The target is a DUF4286 family protein from Sphingobacteriaceae.

Target sequence: MILYNVTIILENEIQIEWLNWMQREQIPAIMGTDCFISSRLLKVVDSPNEGVTYCVQFISDSIQKLNEFKEKHEGLLNANTPIEFNNKVVIFPTVMEFIDNQ

Starting binder sequence: MTKIRTERFRVGDKEYLIEVFVDDDGDDKKFKFRIYLEGRAVLIASQDASDDDSEEEIDFFLRRIIEIIKILLAEFVANQ

Predicted structure:
């Protein structure tokens, strides 16, 4: 199990529009690459930074599929973002893997 | 690979150690994370790093990732 964690930091004013877009358009587009078996969206409570922090966590069961996503599809993280969110969203991905949990 | 941070934290009854490293091989620079429970590695993570990031930007990114790791571990413990 490999977790592709995307951290998103938003300005407060776009939060509702971003949530709607993320759930209705961006998550389905990323899942449609067939590189991940599941996804979930989390709000980070008690964030000490300015704005609002979310993460979307995509689960892969294959390092090969994760590498395929990074090589061929990772541009979707920025390219699909509507222009009205420009400069109001910071995104950074982190690959995570649990060890000895089977 | 150079260790740049060490932090201990608790989730439930368990104490974890997180180590953060910079791994720079000349072409790619990455932050790498190793999380231990009782001396045994239980989670690893990797994130691309930029040569242009200031120390403040690096601290900002690392604090966010560390918080997310704590959330993941808390969910894992709760599901035990």
């Amino acid at each position: 199990m490999i977790l592709y964690n995307v951290t998103i930091i938003l300005e407060n004013e776009i939060q509702i529009e971003w949530l709607n877009w993320m759930q209705r358009e961006q998550i389905p587009a990323i899942m449609g690459t067939d590189c991940f078996i599941s996804s979930r969206l989390l709000k980070v409570v008690d964030s000490p930074n300015e704005g609002v922090t979310y993460c979307v966590q995509f689960i892969s069961d294959s390092i090969q599929k994760l590498n395929e996503f990074k090589e061929k599809h990772e541009g979707l993280l920025n390219a699909n973002t509507p222009i009205e969110f420009n400069n109001k969203v910071v995104i950074f991905p982190t690959v995570m893997e649990f060890i000895d949990n089977q | 690979m150079t260790k740049i941070r060490t932090e201990r934290f608790r989730v439930g009854d368990k104490e974890y150690l997180i180590e953060v490293f910079v791994d720079d091989d000349g072409d790619d620079k990455k932050f790498k994370f190793r999380i231990y429970l009782e001396g045994r590695a239980v989670l690893i993570a990797s994130q691309d790093a930029s040569d242009d990031d200031s120390e403040e930007e690096i601290d900002f990114f690392l604090r966010r990732i560390i918080e997310i790791i704590k959330i993941l571990l808390a969910e894992f413990v709760a599901n035990q």

All structures and binding outcomes described here are computed predictions, not assay results.

## Variant 1: A45D, S46Q, R64T

In binder strand 4, A45 rests against target M96 and S46 forms a backbone hydrogen bond with target V95. R64, in helix 1, grazes target I9, S47, N49, T53 and F92. The binder bearing all three mutations is predicted to engage the target far less tightly than the baseline, here the starting design. No reliable complex emerges. Burying a carboxylate beside M96 is a plausible cause, though it is not tested alone.

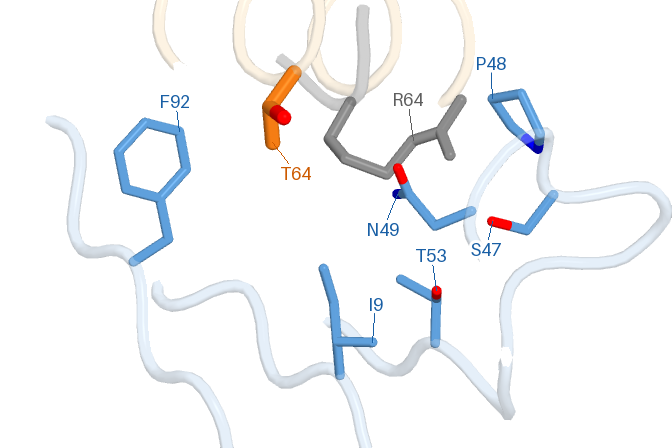
Binder R64T near target I9, N49, T53 and F92, with the old side chain gray, the new one orange and target residues blue. The close-ups each come from a single predicted structure, whose polar contacts are dashed; the discussion ignores those that don't recur across predictions.

## Variant 2: A41M, F60W, I69N

Strand residue A41 skims target I99, while helix residues F60 and I69 contact target I9/N49 and M96, respectively. The variant behaves in the model as a severely compromised binder. Binder M41 reaches I99, and W60 meets I9 and F92 and hydrogen-bonds to N49, but N69 nearly loses M96. Placing an amide on a hydrophobic patch may outweigh the added contacts.

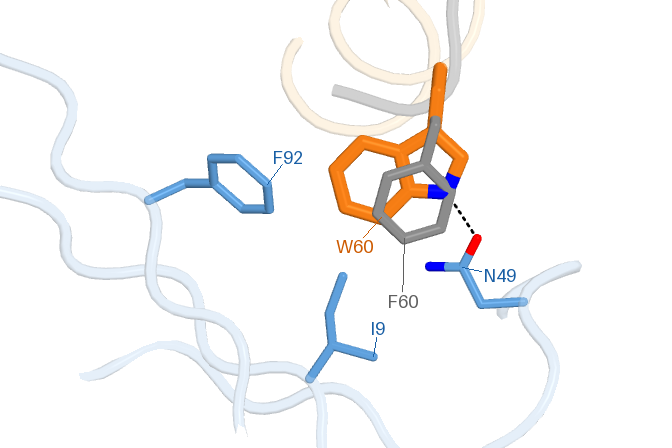
Binder F60W with target I9, N49 and F92.

## Variant 3: I68M

Helix residue I68, which lies against target T7 and C55, becomes methionine. What follows for predicted binding is a large impairment. M68 contacts target N5, C55 and M96, while binder Q47 and I65 lose their packing with target T94. The longer side chain probably fits poorly between helix and sheet, disturbing its neighbors.

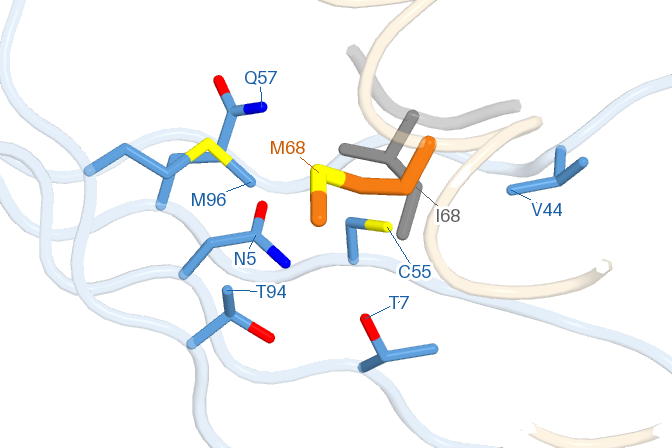
Binder I68M with target N5, T7, C55 and M96.

## Variant 4: A45E, I68V

Binder A45 faces target M96, and I68 faces target T7 and C55. Together, these mutations give a computed affinity that is greatly compromised. The binder cannot be placed with confidence. A second acidic substitution at 45 suggests that charge is unwelcome there, but the effect of I68V cannot be separated.

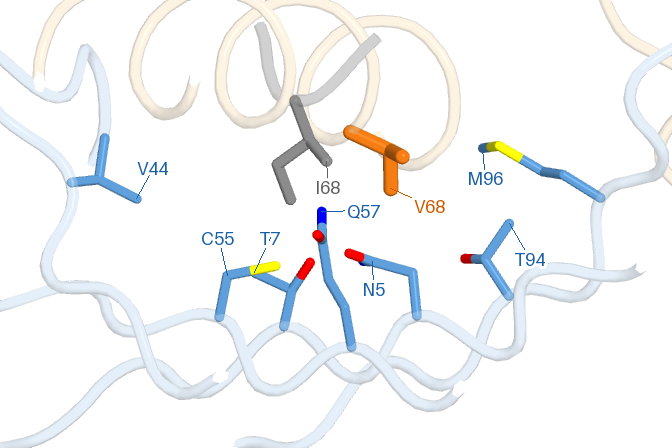
Binder I68V with target T7, C55 and M96.

## Variant 5: A41L, F60G

This variant replaces A41, marginally in contact with target I99, and F60, which covers target I9 and N49. It is predicted to be a weaker binder than the baseline. L41 settles against I99, but G60 makes no lasting contact. Glycine removes the aromatic surface and tends to destabilize helices, making it the likelier liability.

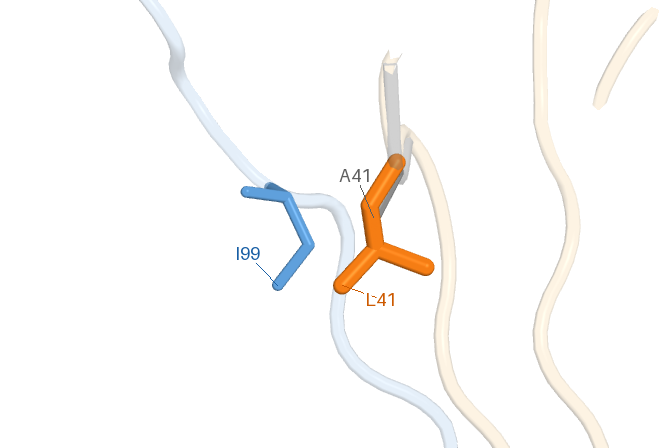
Binder A41L with target I99.

## Variant 6: V42T, R64H, I68T

Binder V42 pairs through its backbone with target I99, R64 brushes the surface around target N49, and I68 meets target T7 and C55. The triple mutant is expected to engage the target less tightly than the baseline. T42 keeps the backbone bond, H64 contacts target I9, N49 and F92, and T68 hydrogen-bonds to T7 while retaining C55. Binder I65 loses target T94, but the contacts do not clearly explain the decline.

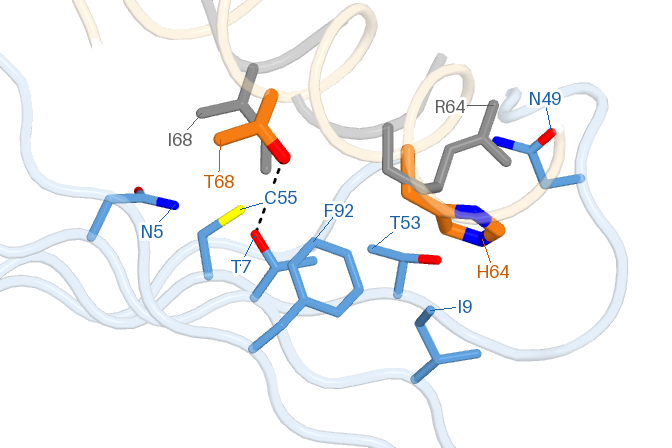
Binder R64H and I68T with target T7, I9, N49, C55 and F92.

## Variant 7: A41L, F76Y

Binder A41 only just reaches target I99, and helix residue F76 has no persistent target contact. The variant behaves computationally as an improved binder and becomes the baseline. L41 lies against I99, Y76 still lacks a stable contact, and binder F60 gains target E50. Leucine's added hydrophobic surface is the simplest explanation, although neither mutation is isolated.

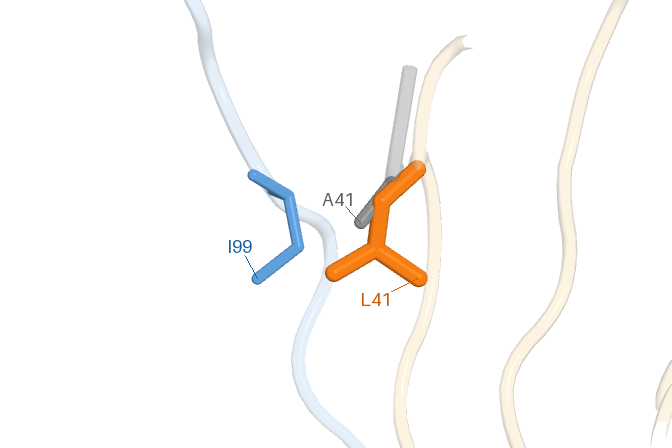
Binder A41L beside target I99.

## Variant 8: L43M

Strand residue L43, adjoining target E97 and F98, becomes methionine. The predicted consequence is essentially no net effect, and leucine is kept. M43 retains F98 and exchanges E97 for target M96. Either hydrophobic side chain apparently suits this site.

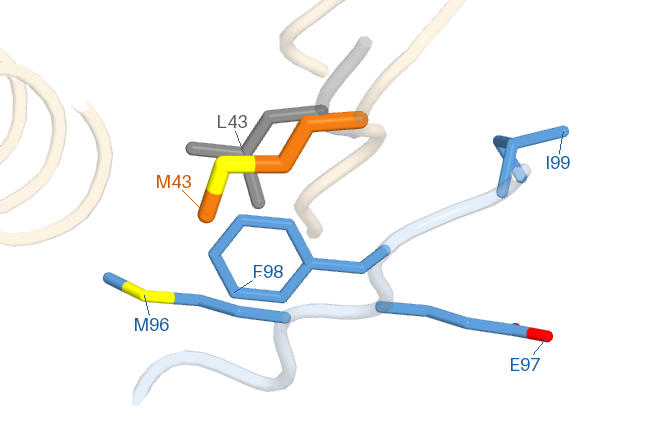
Binder L43M with target M96, E97 and F98.

## Variant 9: A45P, L73V

Binder A45 contacts target M96, and helix residue L73 lightly touches target F98. Introducing both mutations gives a modelled affinity that is sharply reduced. P45 still meets M96, but V73 makes no lasting contact, and binder Q47 loses its packing with target F92 and T94. Proline lacks a backbone NH and may distort the pairing strand.

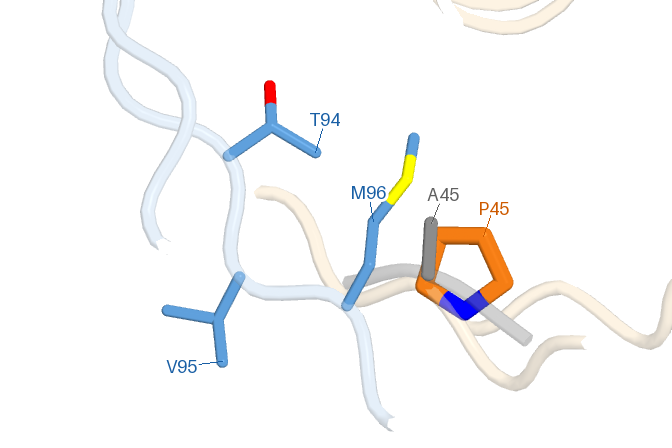
Binder A45P with target T94, V95 and M96.

## Variant 10: R64N

In the current baseline, binder R64 forms a salt bridge with target E50 and both contacts and hydrogen-bonds to target T53. The R64N variant is predicted to be the stronger binder and is carried forward. N64 hydrogen-bonds to target N49 and touches target F92, while binder F60 gains target V90 and F92. The compact amide may let the helix seat better, offsetting the lost salt bridge and a new proximity between binder D48 and target E74, both acidic.

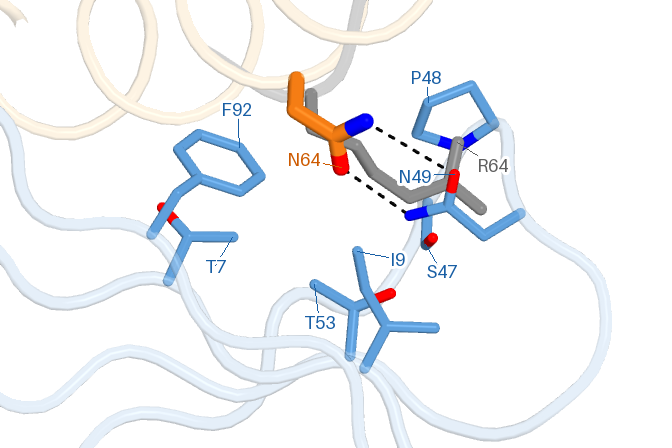
Binder R64N with target N49, T53 and F92.

## Variant 11: Q47N, L72Y, L73W

Strand residue Q47 contacts target F92 and hydrogen-bonds to target T94. Binder L72 spans target L3 and F98, and L73 grazes F98. The binder bearing these mutations is predicted to engage the target much less tightly than the baseline. N47 bonds to T94 and the target P93 backbone but leaves F92, Y72 loses L3, and W73 finds no stable partner. The new hydrogen bonds seem not to compensate for lost hydrophobic packing.

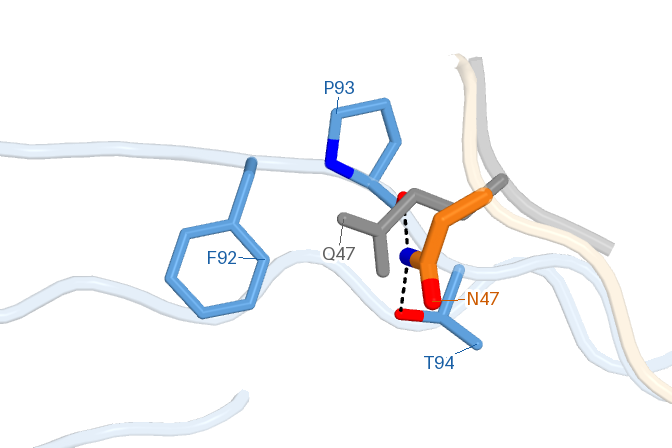
Binder Q47N with target F92, P93 and T94.

## Variant 12: F31Y, Y36L, I68V

Binder F31 and Y36, in strand 3, make no sustained target contact, while I68 now meets target C55 and M96. The variant behaves in the model as an improved binder, and all three mutations enter the baseline. Y31 and L36 remain off the interface, V68 keeps only M96, and binder N64 gains target T7. Valine may allow a closer approach, or the strand mutations may help the fold; the contacts do not decide. Valine's compatibility here further implicates A45E in variant 4.

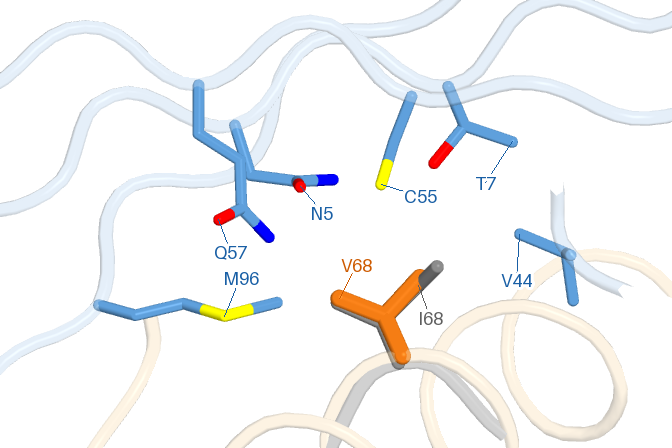
Binder I68V with target T7, C55 and M96.

## Variant 13: I44S, I71A

Strand residue I44 bonds through its backbone to target E97 and lies against target I99; helix residue I71 skims target L42 and V44. Both are shortened, and what follows for computed binding is a large impairment. S44 keeps the backbone bond but loses I99, and A71 has no lasting contact. Strand pairing probably needs hydrophobic support, and the binder's own core may also suffer.

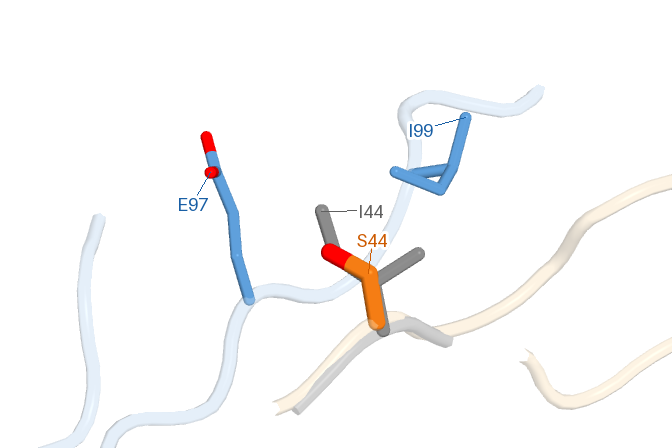
Binder I44S with target E97 and I99.

## Variant 14: L41M, F61V, L72F

Binder L41 contacts target I99, helix residue F61 contacts target F92, and L72 contacts target L3 and F98. The combined mutations give a predicted affinity that is heavily compromised. F72 preserves both partners, but M41 only grazes I99 and V61 loses F92. Removing the aromatic pairing with F92 is a likely contributor.

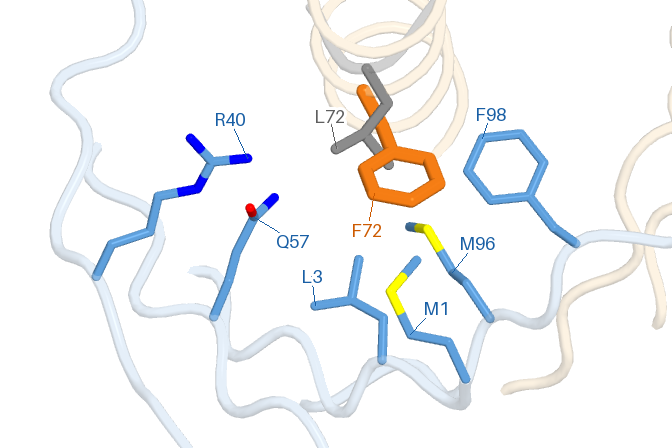
Binder L72F with target L3, M96 and F98.

## Variant 15: L43K, Q47N, E67Y

Binder L43 rests on target F98, Q47 engages target F92 and T94, and helix residue E67 brushes target V44, D46 and P48. Built from the baseline, this variant is expected to be by far the weaker binder. The model yields no dependable binding mode. Lysine at a site suited to leucine or methionine is one suspect; Q47N, shared with variant 11, is another.

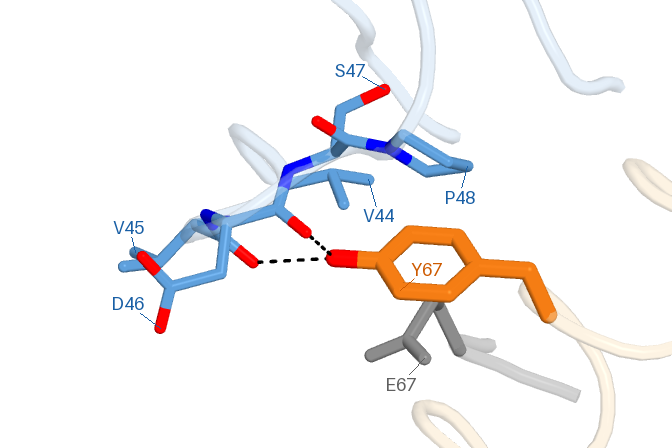
Binder E67Y with target V44, D46 and P48.

## Variant 16: F60Q

Binder F60 now covers target I9, V90 and F92. The binder bearing F60Q is predicted to engage the target less tightly than the baseline. Q60 makes only glancing contact with target I9 and N49, and binder Q47 and I65 both lose F92. The phenyl ring probably consolidates this hydrophobic cluster in a way glutamine cannot.

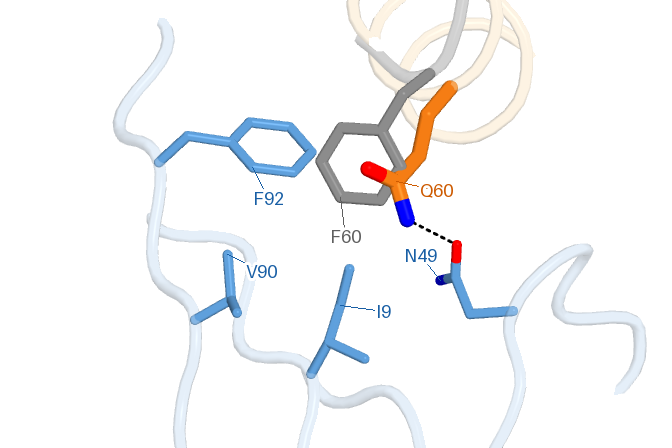
Binder F60Q with target I9, N49, V90 and F92.

## Variant 17: F61D, V68M

Binder F61 adjoins target F92, and V68 adjoins target M96. The variant behaves computationally as a badly compromised binder. D61 loses F92, M68 shifts to target V44 and C55, and binder F60 leaves target V90 and F92. Both mutations plausibly contribute, echoing the aromatic loss in variant 14 and the methionine in variant 3.

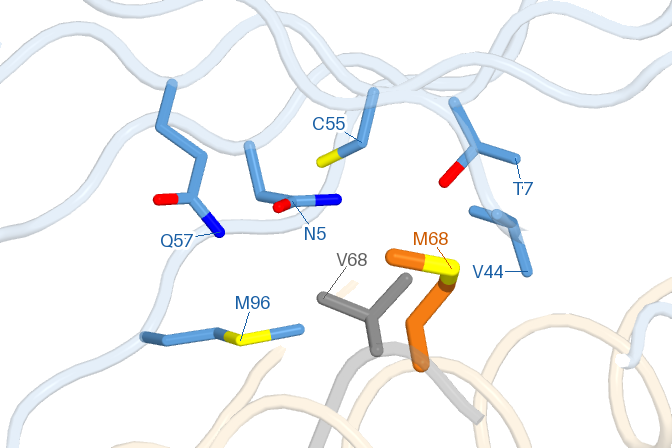
Binder V68M with target V44, C55 and M96.

## Final design

The best design is variant 12, carrying F31Y, Y36L, A41L, R64N, I68V and F76Y. Its interface is modelled with confidence, and it is predicted to bind far better than the starting design. In this model, binder Y76 also contacts target F98.

Final binder sequence: MTKIRTERFRVGDKEYLIEVFVDDDGDDKKYKFRILLEGRLVLIASQDASDDDSEEEIDFFLRNIIEVIKILLAEYVANQ

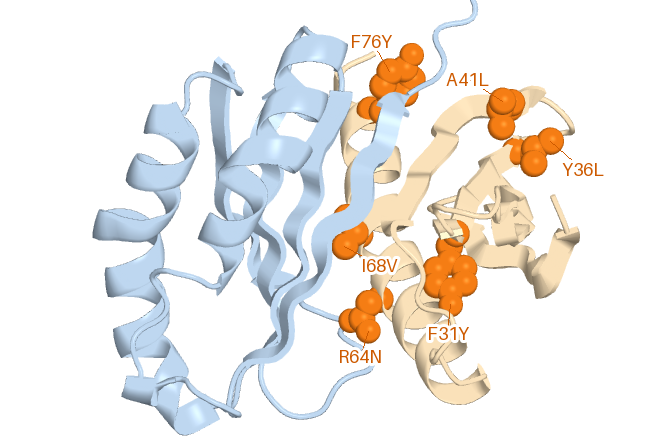
The final complex, with the target pale blue, the binder pale orange and side chains that differ from the start as orange spheres.

## What the target wants from a binder

The predictions favor a binder strand whose residues 42, 44 and 46 pair through the backbone with target I99, E97 and V95. Hydrophobic side chains support this pairing: L41 and I44 against target I99, leucine or methionine at 43 against target F98, and a small alanine at 45 against target M96. Binder Q47 links target F92 and T94.

On the binder helix, they favor phenylalanines at 60 and 61 around target F92, with I65 alongside, and a compact asparagine at 64 bonding to target N49. Position 68 suits valine or isoleucine, L72 covers target L3 and F98, and E75 forms a salt bridge with target R40.

The clearest changes to avoid, each tested alone, are glutamine at 60 and methionine at 68. Evidence from combined mutations also argues against acids or proline at 45, lysine at 43, asparagine at 47 or 69, and stripping hydrophobic bulk from 44, 60 or 61. Added hydrogen bonds generally do not rescue predicted binding when this packing is lost.